The target is CbiX, a cobalamin biosynthesis protein from Nitrospirales, and the binder is a nanobody.

Target sequence: MKALVMIAHGSRREEANAEFIALVGQVKTAVGSKCDFVEHCFLEIASPSLAEAIEHMIENGATYISIFPYFLNSGNHVLRDLPEIADRLTRQYPDCTITLLPYFGTFKGIAELISRHIPGNT

Starting nanobody: EVQLQASGGGLVQPGGSLRLSCAASGITSSIDFMSWYRQAPGKQREVVATISERGRTTYQDSVEGRFTISRDMAKNTVYLQMNSLKPEDTAVYFCNAFVISGRAKDYWGQGTQVTVSS

Computed backbone of the complex, before any changes:
């Protein structure tokens, strides 16, 4: 079974975490049958952690998990921390295929999405 | 300050038992995995057993059925019960805590020697 976990940094401001969780819920609806599970997690501060989320999805039968980094740019989390975590989780769960997707800032179509929200000629 | 204090090593005859313990202090985040590793002379450090925050355990094939990892969440302590010890289990045993929160990081204890001598 296929799973998607979306990861954000985590915030002490609970409204920011709730905004992300709501987005994950919308993504779950949008992906439909492409994924059997769609979960959120946080790198720090808020629960669940990435390890908790992945273990939960594996316990529920996930054999393919994509990790989507909800980050706009390639800081140390994107370049170093997430690849190290993904590698560690792959060694921990060798019967599950764990794939780290490109971060949100590089997704195809993001420029078009921004363009659509620019006010037109008045 | 982060410290992992391992104890319980020693000299034992083949077929004997030892129990290792490791207490973690100074870690303010949740510990995602606690593990025991071992390193024999001239060999690479290898994972022996791991326990997750949720209590799921995994074992190296050569120790499965003989070793049991457990943890005390209240004391941040991990244990390794080693039964039916063999000379090939002779190594320095290291405890490890892996923390994802913040910067992903492994914390290592000082090793404890286990010697199984025939």
């Amino acid at each position: 079974m296929k799973a998607l976990v979306m990861i954000a940094h985590g915030s002490r401001r609970e409204e920011a975490n709730a905004e992300f969780i709501a987005l994950v819920g919308q993504v779950k609806t949008a992906v439909g049958s492409k994924c059997d599970f769609v979960e959120h997690c946080f790198l720090e501060i808020a629960s669940p952690s990435l390890a908790e989320a992945i273990e939960h999805m594996i316990e529920n039968g996930a054999t393919y998990i994509s990790i989507f980094p909800y980050f706009l740019n390639s800081g140390n989390h994107v370049l170093r921390d997430l690849p190290e975590i993904a590698d560690r989780l792959t060694r921990q769960y060798p019967d599950c295929t764990i794939t780290l997707l490109p971060y949100f800032g590089t997704f195809k179509g993001i420029a078009e999405l921004i363009s659509r929200h620019i006010p037109g000629n008045t | 300050e982060v410290q992992l204090q391992a104890s319980g090593g020693g000299l034992v005859q083949p077929g004997g038992s030892l129990r290792l313990s490791c207490a973690a202090s100074g870690i303010t985040s949740s510990i995602d995995f606690m593990s025991w590793y071992r390193q024999a002379p001239g060999k690479q450090r290898e994972v022996v057993a791991t326990i997750s925050e949720r209590g799921r355990t995994t074992y190296q094939d050569s120790v499965e059925g003989r070793f049991t990892i457990s943890r005390d969440m209240a004391k941040n302590t991990v244990y390794l019960q080693m039964n039916s010890l063999k000379p090939e289990d002779t190594a320095v045993y290291f405890c490890n805590a892996f923390v994802i929160s913040g910067r992903a990081k492994d914390y290592w204890g000082q090793g404890t020697q286990v010697t199984v001598s025939s």

The site is mostly helical. It includes the target's acidic E52, E55, E59 and D81, hydrophobic I85 and L89, basic R88, and loop residues such as L43, Y93 and P94. Numbering is sequential along each chain and follows no antibody scheme. All structures and binding changes here are computational predictions, not experimental observations. Each step mutates the best design so far, called the incumbent.

## Step 1: S29F

Problem: Is the S29F variant a poorer binder than the starting design?

Solution: No, it is predicted to bind better and becomes the incumbent. Neither serine nor phenylalanine at this CDR1 position steadily touches the target. Binder R54 gains contact with target E52, but the cause of the improvement is unclear.

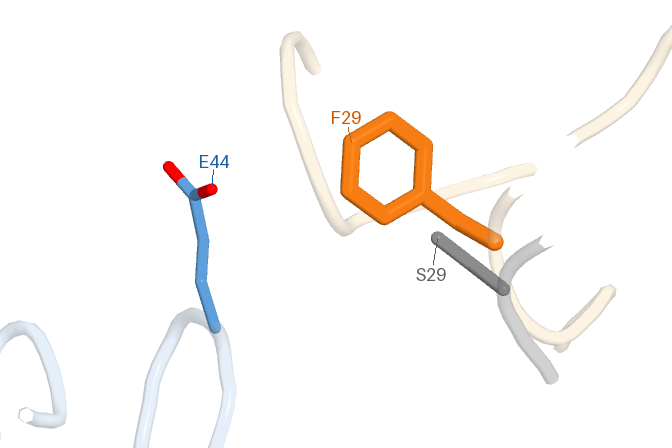
S29F near target E44, with the old side chain gray, the new one orange and the target blue. Each close-up shows one of several predicted models, with close polar atoms joined by dashes; some don't hold up in repeat predictions, and the text doesn't count them.

## Step 2: I100L

Problem: Would the I100L variant outcompete the incumbent?

Solution: No, it is expected to lose badly. In CDR3, isoleucine rests against target I85, whereas leucine yields no reliable model of the complex. Both are hydrophobic, so shape may matter in this background.

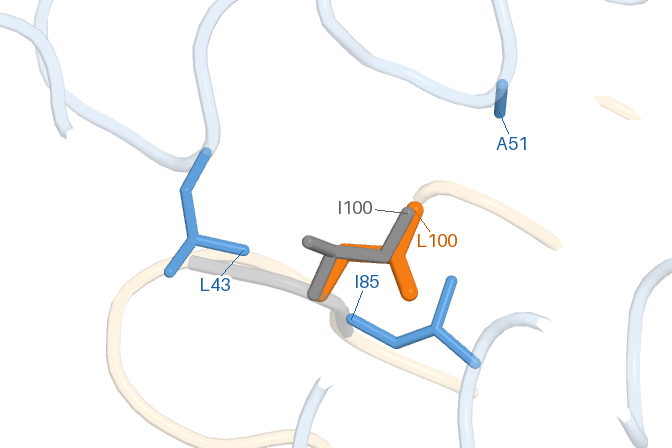
I100L with target L43, A51 and I85.

## Step 3: M34T and E53K

Problem: Do M34T and E53K improve binding over the incumbent?

Solution: Yes, predicted binding improves, and both are kept. In CDR2, glutamate 53 sits beside the similarly charged target E52, while lysine forms a salt bridge with it. That reversal plausibly helps, although its effect is not separated from M34T in CDR1, where neither residue makes steady target contact.

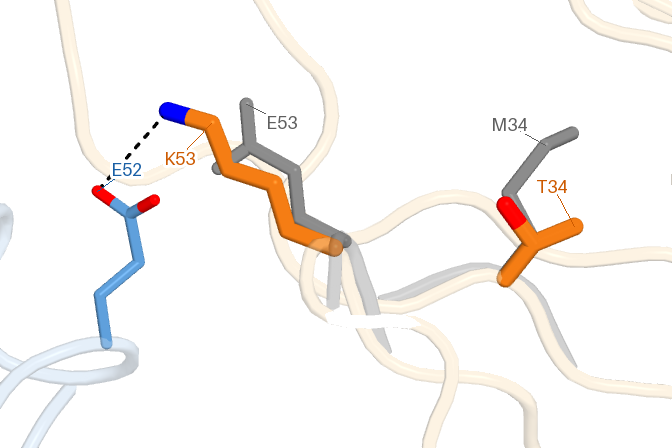
E53K and M34T with target E52.

## Step 4: S52Y and R56H

Problem: Is the variant with S52Y and R56H a poorer binder?

Solution: Yes, far poorer by prediction, with no dependable binding arrangement. In the incumbent's CDR2, S52 hydrogen-bonds to target E55 and R56 lies against it. Either mutation could disturb that pairing.

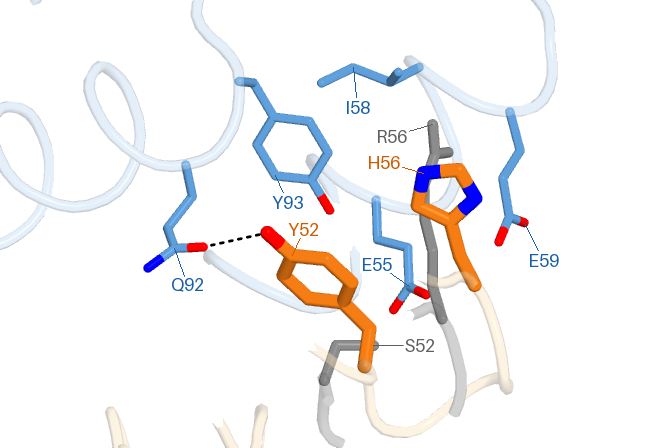
S52Y and R56H with target E55, E59 and Y93.

## Step 5: S35W and R56S

Problem: Would a variant with S35W and R56S outcompete the incumbent?

Solution: No, it is predicted to lose heavily, and its placement is uncertain. CDR1's S35 only grazes target R88, while binder R56 contacts target E55. Tryptophan may crowd the interface, or losing arginine may cost a useful positive charge.

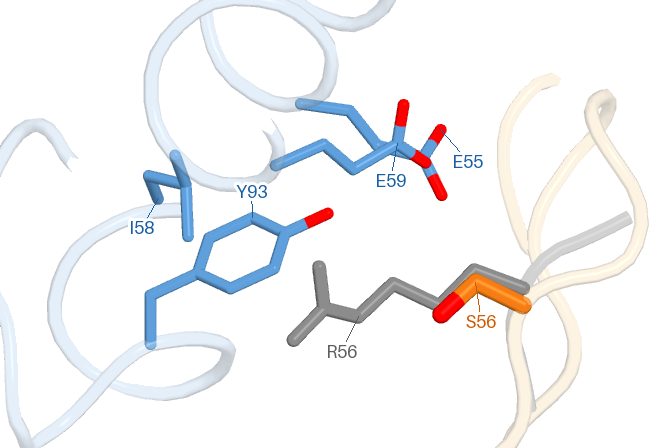
R56S with target E55, I58, E59 and Y93.

## Step 6: S35F

Problem: Does S35F alone improve binding?

Solution: No, computed binding declines sharply. Serine's light touch on target R88 gives way to an unreliable complex. Both aromatic replacements tried here accompany large losses, suggesting little spare room.

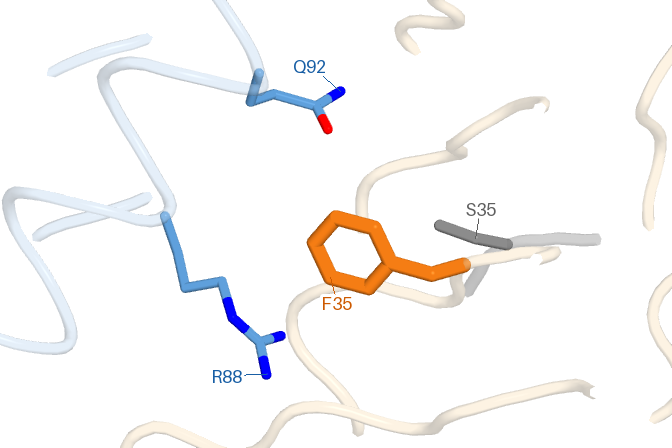
S35F with target R88 and Q92.

## Step 7: S52E

Problem: Is the S52E variant a poorer binder?

Solution: Yes, it is modelled as much poorer, without a trustworthy bound structure. Serine can donate a hydrogen bond to target E55, whereas glutamate would probably repel it.

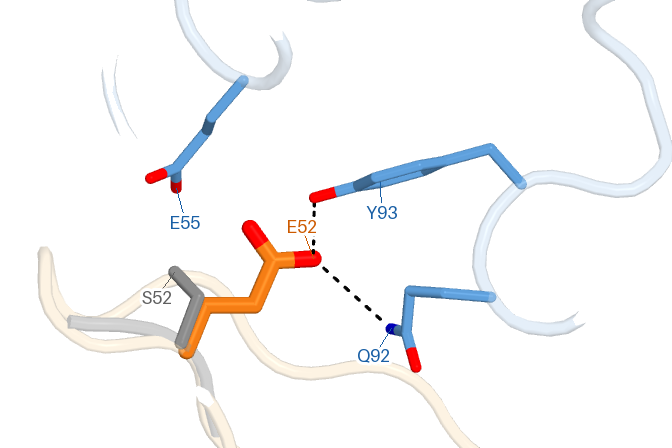
S52E with target E55, Q92 and Y93.

## Step 8: F98Y and I100Y

Problem: Would F98Y with I100Y outcompete the incumbent?

Solution: No, the pair is expected to lose by a wide margin, and no convincing complex emerges. In CDR3, F98 contacts target I85 and R88, and I100 contacts target A51 and I85. Tyrosines may be too large or polar for this patch, though neither is tested alone.

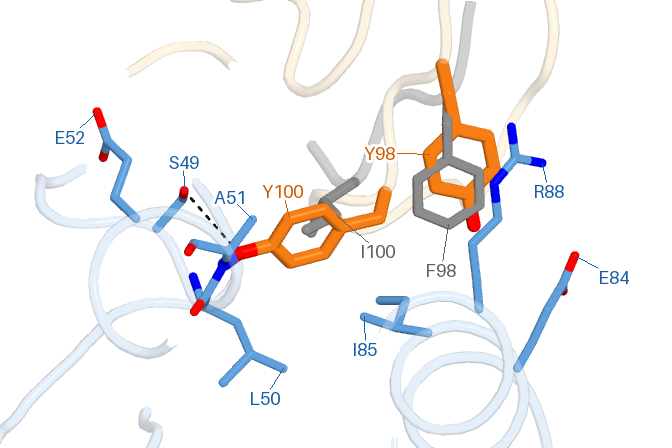
F98Y and I100Y with target A51, I85 and R88.

## Step 9: R103S

Problem: Compared with the incumbent, does R103S improve binding?

Solution: Yes, predicted binding improves, and the mutation is carried forward. CDR3's arginine sits near target R80, another positive charge, whereas serine settles against target D81. Binder G102 also gains backbone hydrogen bonds to target L43 and H77. Relieving repulsion may let the loop approach, outweighing losses such as the salt bridge from binder R54 to target E55.

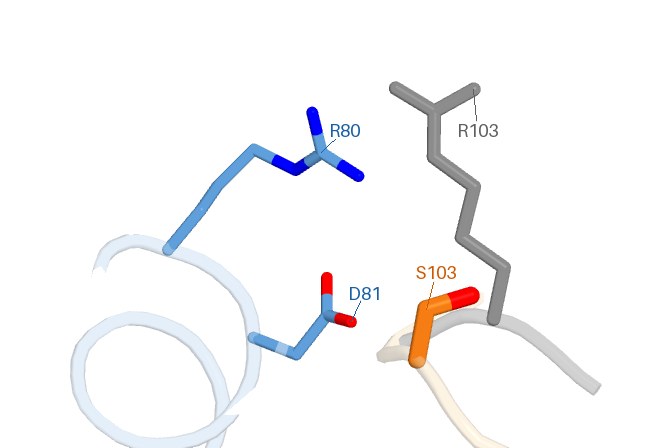
R103S with target R80 and D81.

## Step 10: T58R and F98L

Problem: Is the variant with T58R and F98L a poorer binder?

Solution: No, it is computed to bind better and becomes the incumbent. In CDR2, threonine 58 only brushes target Q92, while the longer arginine reaches target P94. Leucine 98 retains phenylalanine's contact with target R88. Binder D32 loses its hydrogen bond to target S49, and neither mutation can take sole credit for the net gain.

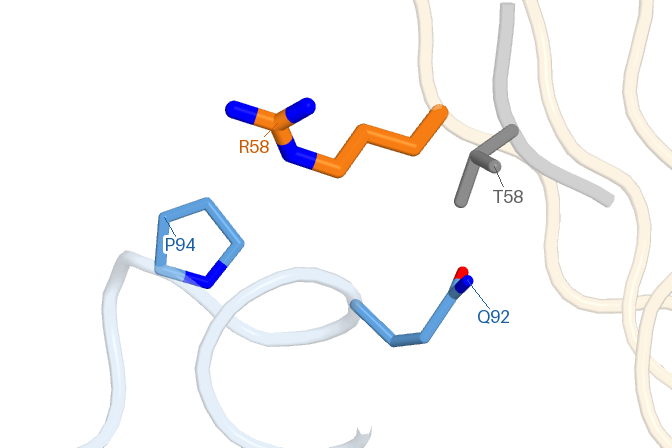
T58R with target Q92 and P94.

## Step 11: L98V

Problem: Would the L98V variant outcompete the incumbent?

Solution: No, it is predicted to fall far behind. Leucine lies against target R88, which valine scarcely reaches. The shorter side chain probably leaves this spot underfilled.

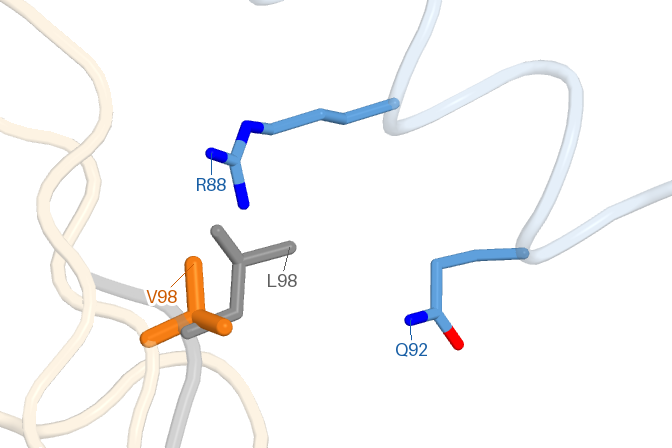
L98V with target R88 and Q92.

## Step 12: S52F

Problem: Does S52F improve binding to the target?

Solution: No, modelled binding declines steeply. Phenylalanine meets target Q92 and Y93 but gives up serine's hydrogen bond to target E55, which also loses contact with binder R56. The added aromatic packing apparently cannot replace a small hydrogen-bond donor.

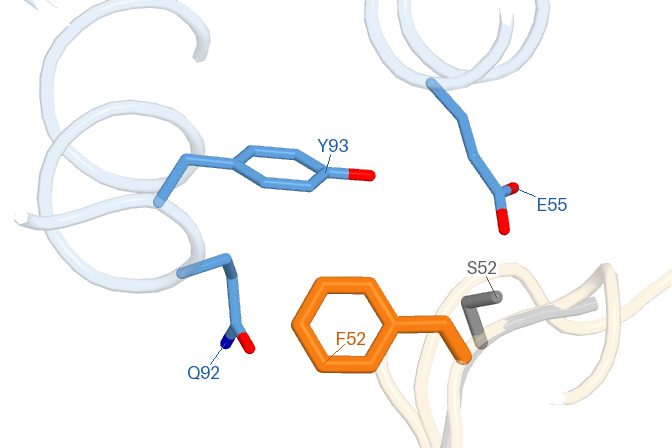
S52F with target E55, Q92 and Y93.

## Step 13: G102D

Problem: Is the G102D variant a poorer binder?

Solution: Yes, it is predicted to be poorer. Glycine's backbone hydrogen bonds to target L43 and H77 disappear. Aspartate instead leans on L43 and brings negative charge near target E44, so both lost bonds and repulsion may contribute.

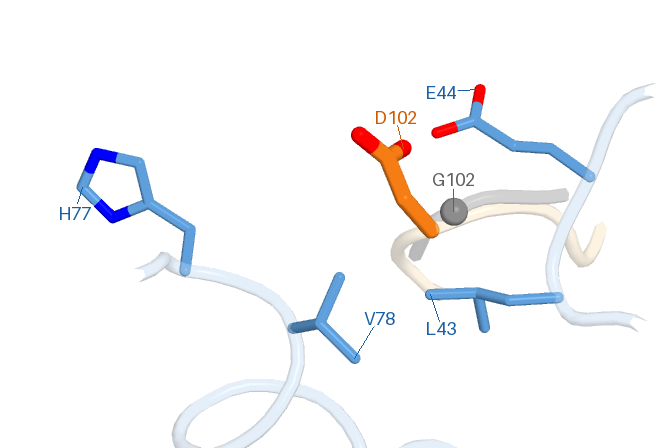
G102D with target L43, E44 and H77.

## Step 14: R58Y

Problem: Would the R58Y variant outcompete the incumbent?

Solution: No, it is expected to lose. Tyrosine trades arginine's contact with target P94 for a hydrogen bond to target E55 and packing against Y93. These contacts look reasonable and do not explain the decline.

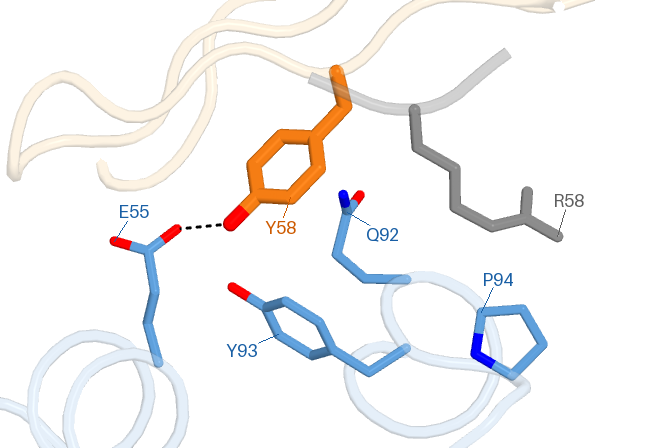
R58Y with target E55, Y93 and P94.

## Step 15: I100L

Problem: Does I100L improve binding over the present incumbent?

Solution: Yes, predicted binding improves, and leucine is kept. It preserves isoleucine's contacts with target I85 and L89 and adds R88. The same mutation fares very badly in step 2, so its effect depends on the background. The nearby F98L may make room for it, but other positions have changed too.

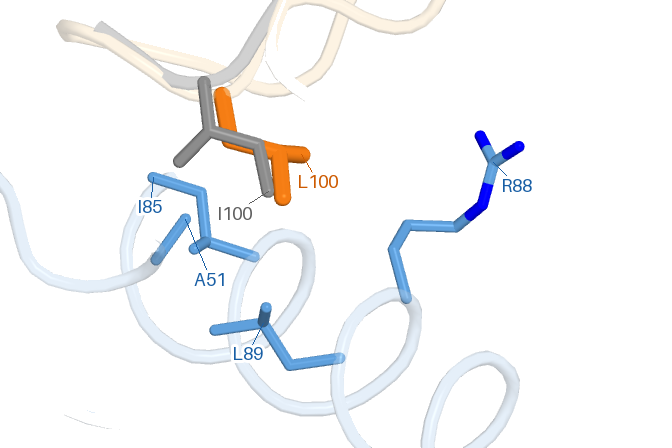
I100L with target I85, R88 and L89.

## Step 16: L100I and G102S

Problem: Is the variant with L100I and G102S a poorer binder?

Solution: Yes, it is computed to be far poorer. Isoleucine gives up the contact with target R88. Serine 102 touches target L43 but lacks glycine's backbone hydrogen bond to it, and binder S103 loses contact with target D81. Both mutations plausibly contribute.

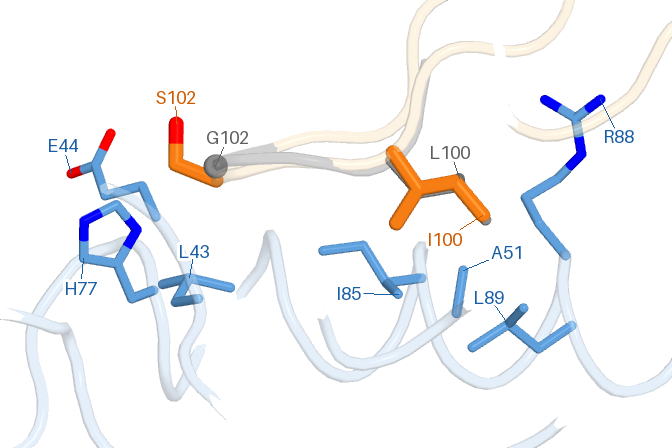
L100I and G102S with target L43, I85, R88 and L89.

## What the target wants

The best design is that of step 15, carrying S29F, M34T, E53K, T58R, F98L, I100L and R103S. It is predicted to bind far better than the start, with a confidently modelled interface.

Final nanobody: EVQLQASGGGLVQPGGSLRLSCAASGITFSIDFTSWYRQAPGKQREVVATISKRGRTRYQDSVEGRFTISRDMAKNTVYLQMNSLKPEDTAVYFCNALVLSGSAKDYWGQGTQVTVSS

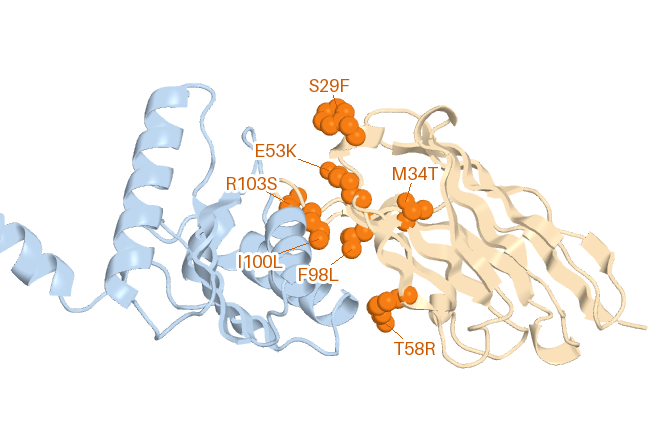
The final complex, with the target pale blue, the binder pale orange and mutated side chains as orange spheres.

Against the target's acidic E52, E55 and E59, the predictions favor a small hydrogen-bonding serine at binder position 52, accompanied by basic K53, R54 and R56. At binder position 58, they prefer arginine to tyrosine, reaching target P94 and the backbone of Q92.

Across target I85, R88, L89 and Y93, they favor hydrophobic packing from binder F33 and leucines at 98 and 100, with L100 helping only in the later background. Further along CDR3, they favor glycine at 102, bonded to the backbone of target L43, and serine over arginine at 103.

The predictions argue against bulky residues at binder positions 35 and 52, a short valine at 98, paired tyrosines at 98 and 100, and like charges facing target E44, E52, E55 or R80.